The target is a YCII-related domain-containing protein from an unclassified Actinoplanes.

Target sequence: MRYMLWMLDAGSFQRGQRLAPAAEAVTVRVRDGETQVTKGPFAATPVPVGGFEIVDVLDLDQAIAIAAAHPAGAEIRPFHPEEH

Starting minibinder: SLVVEIQKGEENILIRIFKEENGEEVAVGTYDPDEDSVDLDIDKSALYGVTEEEIEAVAELNKDLFRRAYEEVLEARRRS

Co-folded model of the target and the binder:
Amino acid sequence: MRYMLWMLDAGSFQRGQRLAPAAEAVTVRVRDGETQVTKGPFAATPVPVGGFEIVDVLDLDQAIAIAAAHPAGAEIRPFHPEEH
Amino acid sequence: SLVVEIQKGEENILIRIFKEENGEEVAVGTYDPDEDSVDLDIDKSALYGVTEEEIEAVAELNKDLFRRAYEEVLEARRRS
């Protein structure tokens, strides 16, 4: 089963990948069939994301064990891309 | 309407899609360079006023931007 772990600290990562600062994000909107690209995050979100990891594990308990190894904590969510 | 946010990681990009009207996240994904496609997990609990087909269409419409962002991640890795 796959899970996405979202790490809140951009510090030292033993695993997963660090995200670039939110100011370097790119926001994309489509208005009247026209694509608009803006530098920066979409909205001021209350929870900054410092990094992420996709893990393929046996169950949620294994995903929790991996998340617990991150000293700043991690949010765990199922990651099931649509099969089309 | 839908808004796409792209963030660069060390090995790939993170794609997040939101409803512009209320800022609610409807999908999260990564780019698959082998298939030239987006691996997108759609939050079915957030589909008020938007369909999965609309979310997938927005992702497809922006695939060239995702590929270019992914290539920039690879270029940054080569320099580091």
């Amino acid at each position: 089963m796959r899970y996405m772990l979202w790490m809140l600290d951009a510090g030292s990562f033993q695993r997963g990948q660090r995200l670039a600062p939110a100011a370097e994000a790119v926001t994309v909107r489509v208005r009247d069939g026209e694509t608009q690209v803006t530098k920066g995050p979409f909205a001021a979100t209350p929870v900054p994301v410092g990094g992420f990891e996709i893990v393929d594990v046996l169950d949620l308990d294994q995903a929790i064990a991996i998340a617990a190894a991150h000293p700043a904590g991690a949010e765990i969510r199922p990651f099931h891309p649509e099969e089309h | 309407s839908l808004v796409v946010e792209i963030q660069k990681g060390e090995e790939n990009i993170l794609i997040r899609i939101f409803k512009e009207e209320n800022g609610e996240e409807v999908a999260v994904g990564t780019y698959d360079p082998d298939e030239d496609s987006v691996d997108l997990d759609i939050d079915k609990s957030a589909l008020y006023g938007v369909t999965e087909e609309e979310i997938e269409a927005v992702a497809e419409l922006n695939k060239d931007l995702f590929r270019r962002a992914y290539e920039e991640v690879l270029e940054a890795r080569r320099r580091s």

All structures and binding effects here are computed estimates that would need confirming by experiment.

## Mutant 1: Val4Asn + Asp41Ser

Val4Asn + Asp41Ser is likely neutral for binding. Position 4, on the binder's first strand, keeps its backbone hydrogen bond to target Val28. On the fourth strand, Ser41 trades a hydrogen bond to target His80's backbone for one to Pro78's, perhaps an even exchange. The starting design remains the running best.

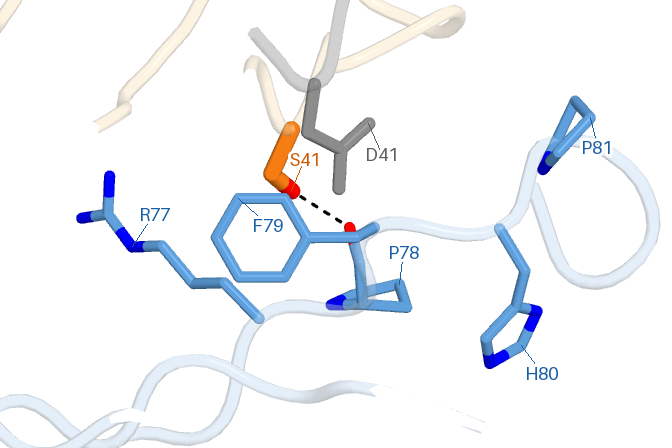
Asp41Ser near target Pro78, Phe79 and His80, with the old side chain gray, the new one orange and target residues blue. Throughout, dashed lines are the polar contacts of just the one model drawn; the text follows the consensus of the predictions, so the two can differ.

## Mutant 2: Lys8Ile + Glu56Tyr

Introducing Lys8Ile + Glu56Tyr leaves predicted affinity about the same. Position 8 bonds to target Ala20 through its backbone, which isoleucine preserves. On the binder's helix, Tyr56 still rests against target His84 but now hydrogen-bonds to the backbone of Glu82.

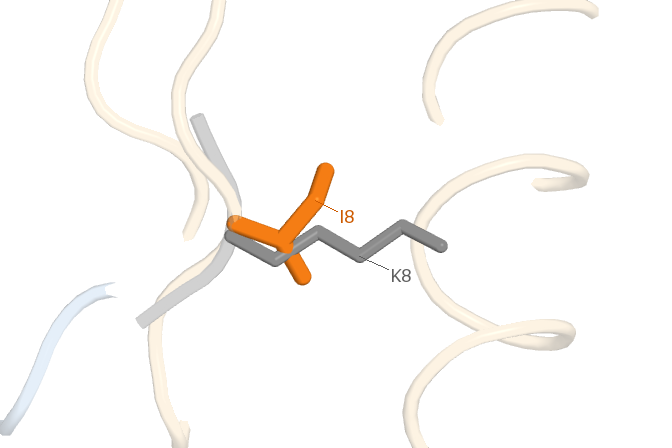
Lys8Ile, with no target residue close enough to draw.

## Mutant 3: Gln7Glu + Lys19Arg

The predicted affinity class for Gln7Glu + Lys19Arg is unaltered. Binder Glu7 keeps glutamine's contact with target Leu19 but loses Ala25. Binder Lys19 only grazed target Phe42, so little seems lost when arginine makes no lasting contact.

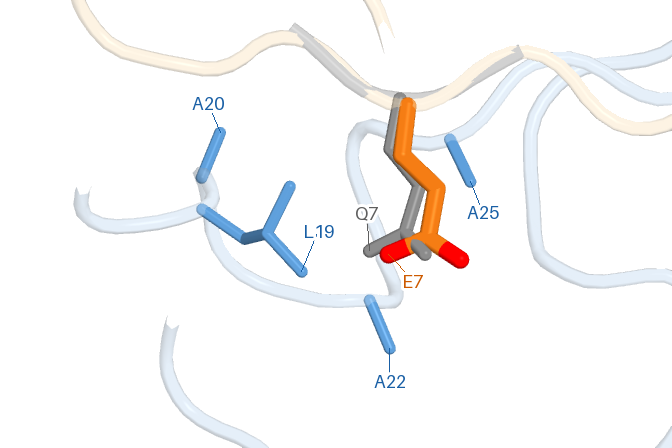
Gln7Glu beside target Leu19, Ala20, Ala22 and Ala25.

## Mutant 4: Val4Leu + Glu10Tyr

Val4Leu + Glu10Tyr leaves the design a weaker binder in the predictions. Leu4 adds packing on target Val28, but the binder's first loop suffers. Glu10 hydrogen-bonded to target Gln17 and Arg18, whereas Tyr10 merely leans on Arg15 and Gly16. Binder Glu11 and Asn12 also lose their bonds to Gln17, making this loop the likelier culprit.

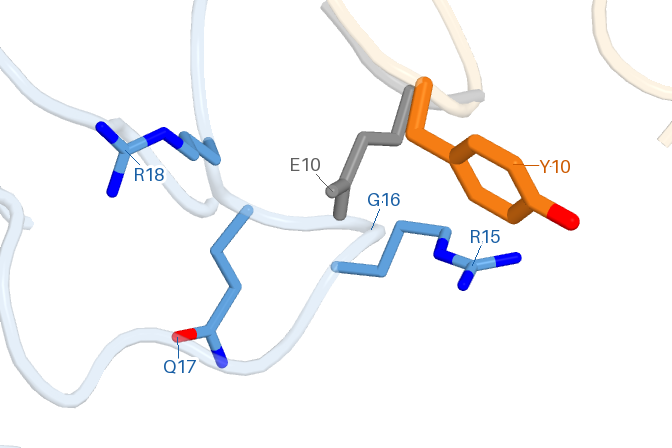
Glu10Tyr beside the target segment from Arg15 to Arg18.

## Mutant 5: Glu10Asp + Glu52Arg

Our model suggests that Glu10Asp + Glu52Arg does not affect recognition of the target. Asp10 retains the hydrogen bonds to target Arg18, though not the one to Gln17. On the helix, Arg52 turns a like-charge encounter with target Glu82 into a salt bridge. That sounds helpful, but exposed ion pairs often gain little in water.

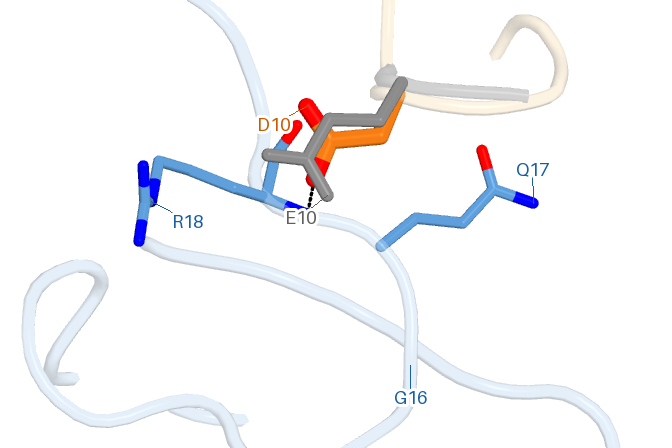
Glu10Asp near target Gly16, Gln17 and Arg18.

## Mutant 6: Thr30Ile + Asp41Asn

Relative to the running best, Thr30Ile + Asp41Asn is likely neutral for binding. On the third strand, Ile30 extends threonine's contact with target Phe52 to Ile54. Asn41 keeps aspartate's contacts and adds a hydrogen bond to target Pro78's backbone. Possibly offsetting this, binder Arg16 now sits near the like-charged target Arg77.

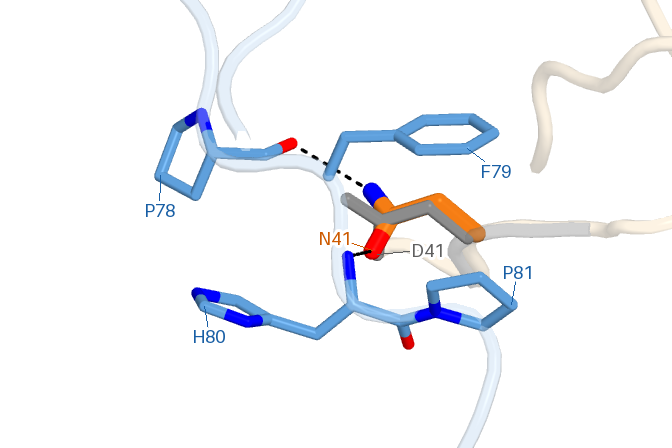
Asp41Asn beside target Pro78, Phe79, His80 and Pro81.

## Mutant 7: Val3Lys + Leu14Val

Introducing Val3Lys + Leu14Val sharply decreases predicted affinity, and no reliable bound arrangement emerges. Binder Val3 lay against target Arg29 and Phe42, while binder Leu14 nestled among target Met4, Leu19 and Phe52. A positive charge beside arginine or a shorter side chain in that hydrophobic patch could each be responsible.

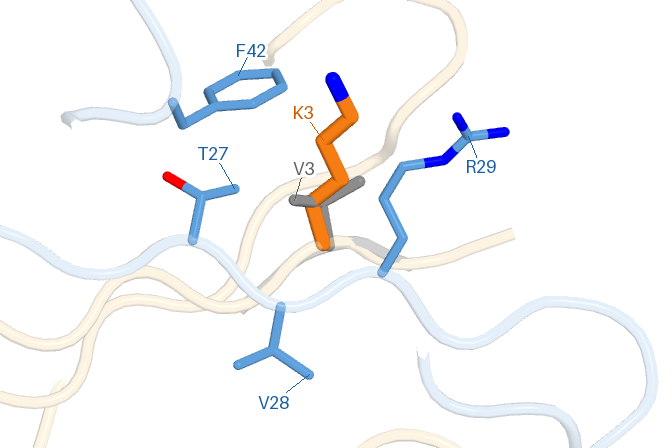
Val3Lys near target Thr27, Val28, Arg29 and Phe42.

## Mutant 8: Glu35Lys + Glu56Ser

The predicted affinity class for Glu35Lys + Glu56Ser is improved. Loop residue 35, previously out of contact, now brushes target Glu83, and Ser56 keeps the hydrogen bond to target His84. Binder Val38 gains a backbone bond to His84 too. Removing two acids may ease the approach to the target's acidic tail. This becomes the running best.

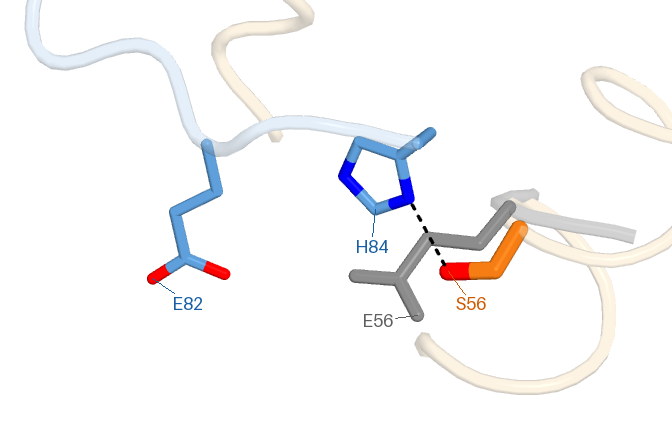
Glu56Ser near target Glu82 and His84.

## Mutant 9: Val3Thr + Leu40Asp

Val3Thr + Leu40Asp is predicted to leave the design a weaker binder. Thr3 keeps valine's contacts. Leu40, on the fourth strand, paired with target Glu82's backbone and packed against His84, and Asp40 does neither, only skimming target Arg2. An acid probably sits poorly along this acidic tail.

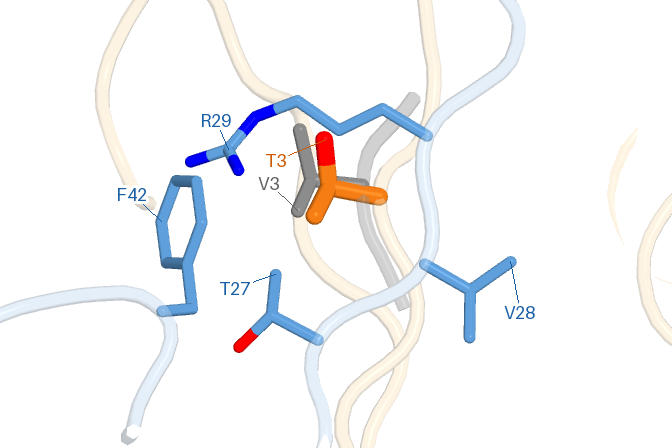
Val3Thr near target Thr27, Val28, Arg29 and Phe42.

## Mutant 10: Phe18Leu + Glu20Asp + Val38Glu

Our model suggests that Phe18Leu + Glu20Asp + Val38Glu greatly hinders recognition. Leu18 still meets target Phe42 but loses Ala43. The shorter Asp20 keeps a salt bridge to target Arg29 but not Arg31. Glu38 loses its backbone bond to target His84, and the binder shifts position. The blame cannot be divided among these losses.

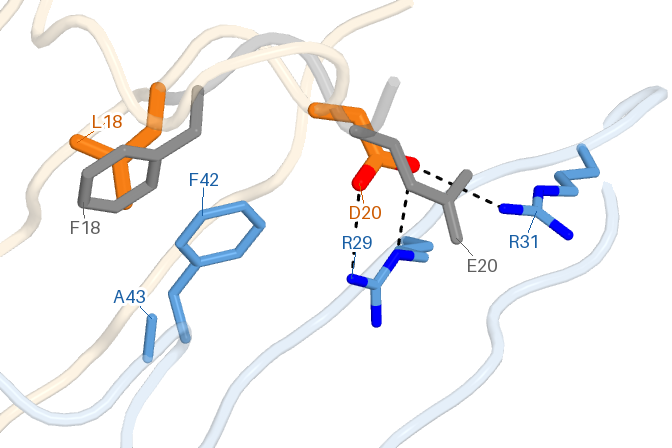
Glu20Asp and Phe18Leu near target Arg29, Arg31, Phe42 and Ala43.

## Mutant 11: Ile42Leu + Glu60Asp

Ile42Leu + Glu60Asp is likely neutral for binding. Binder Leu42 sits more snugly against target His84 than isoleucine did, while helix position 60 makes no steady contact with either side chain. Both changes are conservative, and the running best stands.

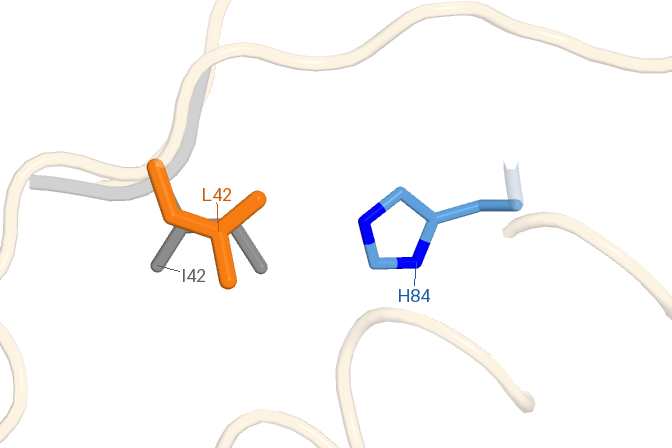
Ile42Leu beside target His84.

## Mutant 12: Glu11Asp + Val28Ala + Asp41Gln

Introducing Glu11Asp + Val28Ala + Asp41Gln decreases predicted affinity. Asp11 keeps its backbone bond to target Gln17. Binder Val28 packed against target Met4 and Phe79, but the smaller alanine touches Trp6 instead. Gln41 loses target His80, and binder Val38 lets go of His84. Thinner packing and a looser hold on the tail may both contribute.

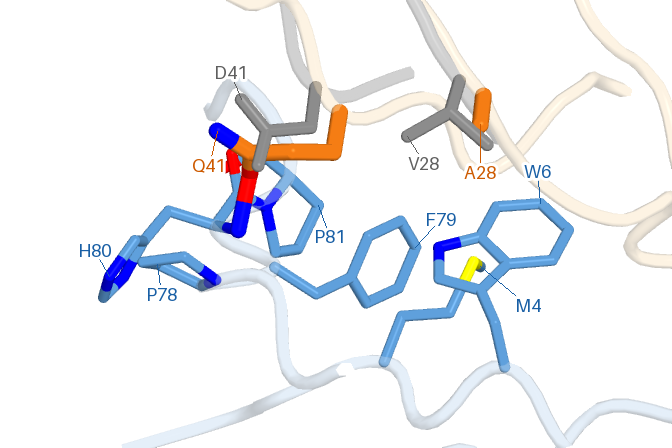
Asp41Gln and Val28Ala with target Met4, Trp6 and Pro78 through Pro81.

## Mutant 13: Val3Thr + Arg16Trp + Glu20Gly

The predicted affinity class for Val3Thr + Arg16Trp + Glu20Gly is severely compromised, with no trustworthy complex to inspect. Thr3 kept its contacts earlier, so suspicion falls on the others. Glycine cannot form Glu20's salt bridges to target Arg29 and Arg31, and tryptophan may be too bulky where binder Arg16 lay against target Trp6.

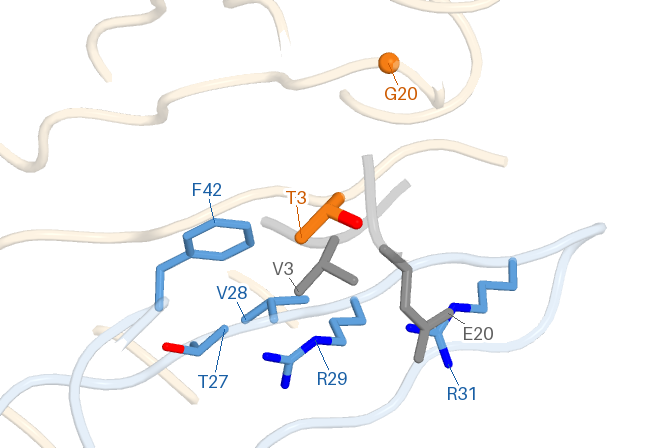
Val3Thr and Glu20Gly near target Arg29, Arg31 and Phe42.

## Mutant 14: Ile6Met + Leu40Arg

Ile6Met + Leu40Arg leaves the design a far weaker predicted binder, without a convincing docked structure. Binder Ile6 bonded to target Val26 through its backbone, which methionine could also do. Arg40 is the stronger suspect: mutants with either charge there have now fared poorly, suggesting that leucine's nonpolar packing on target His84 matters.

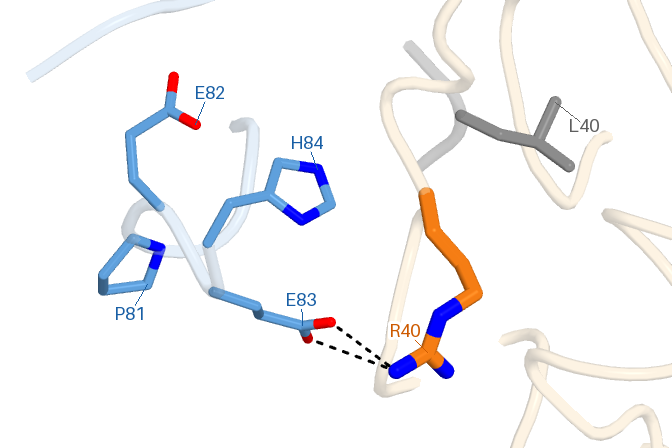
Leu40Arg beside the target tail from Pro81 to His84.

## Mutant 15: Val3Lys + Val38Phe

Our model suggests that Val3Lys + Val38Phe strongly hinders recognition. Phe38 keeps the backbone bond to target His84 and adds packing there. Lys3, however, places a positive charge beside target Arg29. Both mutants carrying it do very badly, which points to repulsion, though it is never tested alone.

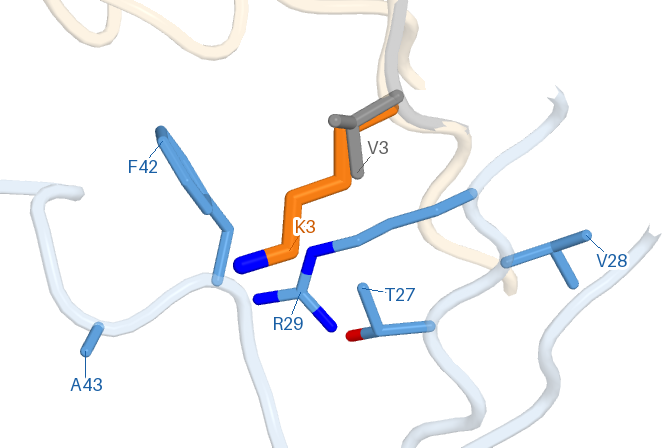
Val3Lys near target Thr27, Arg29 and Phe42.

## Mutant 16: Glu25Leu + Asp39Glu

Glu25Leu + Asp39Glu is likely beneficial for binding. On the third strand, Leu25 gives up a salt bridge to target Arg77 and packs against Trp6. Asp39 only skimmed the target's tail, whereas the longer Glu39 rests on Pro81 and forms a salt bridge with target Arg2, despite lying near Glu83. Either change could explain the gain, and both join the running best.

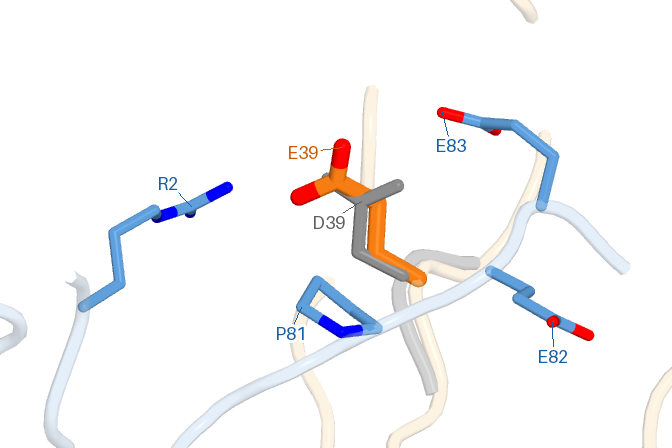
Asp39Glu near target Arg2, Pro81, Glu82 and Glu83.

## Mutant 17: Glu5Leu + Glu10Asp + Phe18Glu

Introducing Glu5Leu + Glu10Asp + Phe18Glu greatly decreases predicted affinity. Asp10 preserves the loop's hydrogen bonds, so the trouble probably lies around target Phe42. Leu5 cannot make glutamate's hydrogen bond to that residue's backbone, and Glu18 hardly reaches it, where the binder's phenylalanine had packed against both Phe42 and Thr45.

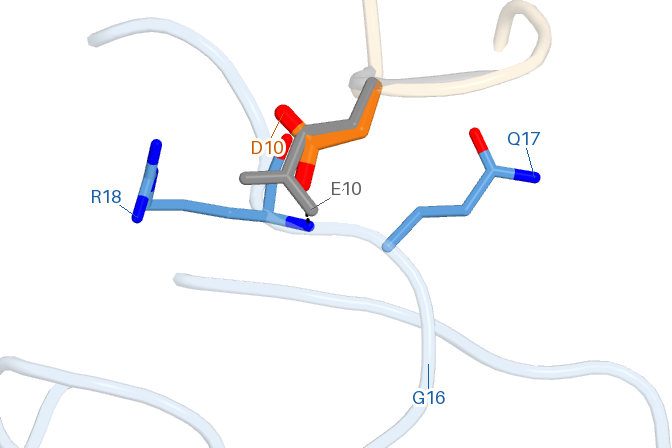
Glu10Asp beside target Gly16, Gln17 and Arg18.

## Mutant 18: Lys19Arg + Ser56Thr

The predicted affinity class for Lys19Arg + Ser56Thr is unaltered. Binder position 19 stays at the fringe of target Phe42. Thr56 exchanges serine's hydrogen bond to target His84 for packing, suggesting that this bond is replaceable.

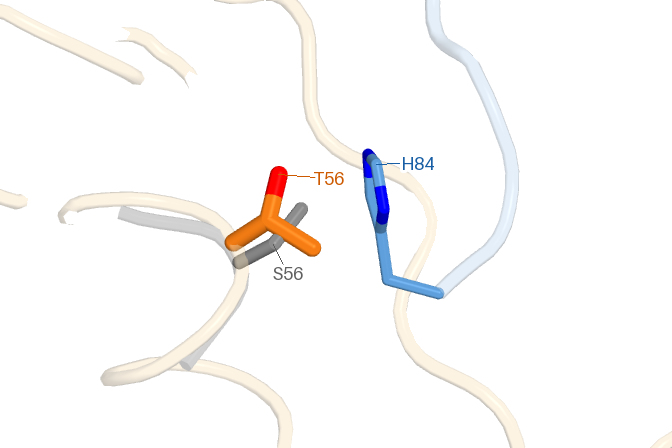
Ser56Thr beside target His84.

## Mutant 19: Ile6Met + Phe18Tyr + Thr30Val

Ile6Met + Phe18Tyr + Thr30Val leaves the design a stronger predicted binder. Met6 adds packing to its backbone bond with target Val26, and Tyr18 keeps an aromatic ring on target Phe42. Binder Val30 settles against target Phe52 and Ile54, which threonine only grazed. Better nonpolar contact may outweigh the loss of binder Glu39's salt bridge, though no substitution can be credited alone. All three are kept.

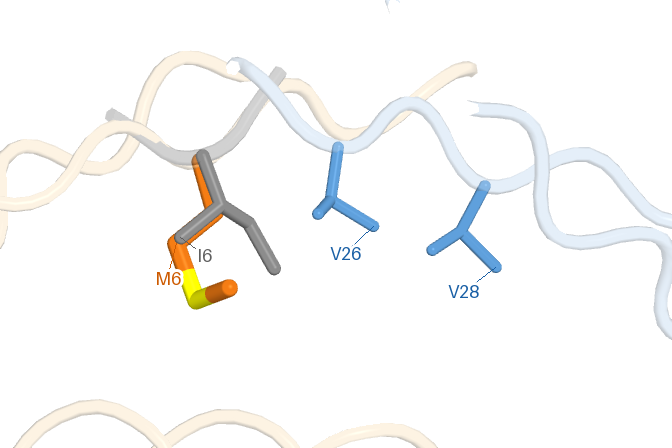
Ile6Met near target Val26 and Val28.

## What the target wants

The best design overall is mutant 19, which carries Ile6Met + Phe18Tyr + Glu25Leu + Thr30Val + Glu35Lys + Asp39Glu + Glu56Ser. It is predicted to bind far better than the start, with a confidently modelled interface.

Final sequence: SLVVEMQKGEENILIRIYKEENGELVAVGVYDPDKDSVELDIDKSALYGVTEEEISAVAELNKDLFRRAYEEVLEARRRS

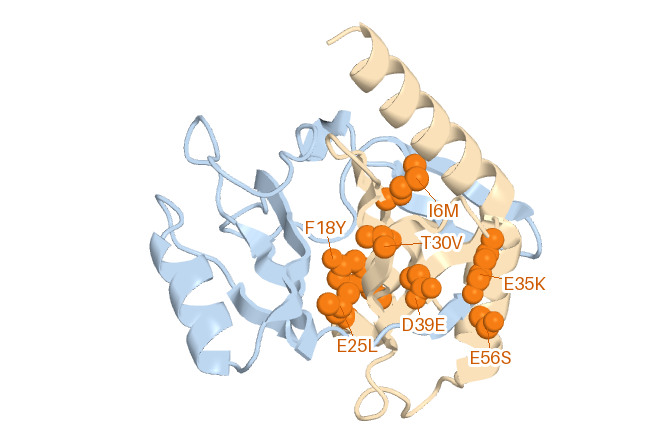
The final complex, with the target pale blue, the binder pale orange and side chains that differ from the start as orange spheres.

The predictions favor a binder that holds the target by backbone hydrogen bonds along two edges. Binder positions 4, 6 and 8 pair with target Val28, Val26 and Ala20, and positions 38 and 40 with His84 and Glu82. Between these edges, nonpolar side chains at binder positions 14, 25, 28 and 30 cover target Met4, Trp6, Phe52 and Ile54.

They also favor valine at binder position 3, an aromatic ring at 18 against target Phe42, and leucine at 40. Polar contacts come from Glu5, from Glu20 reaching target Arg29 and Arg31, and from glutamate or aspartate at 10. Near the target's acidic tail, the preferred pairing is Lys35 with a small neutral residue at 56.

Judging from combined substitutions, the things to avoid are lysine at binder position 3, tyrosine at 10, an acid at 18 or 38, either charge at 40, and smaller side chains at 14, 20 and 28.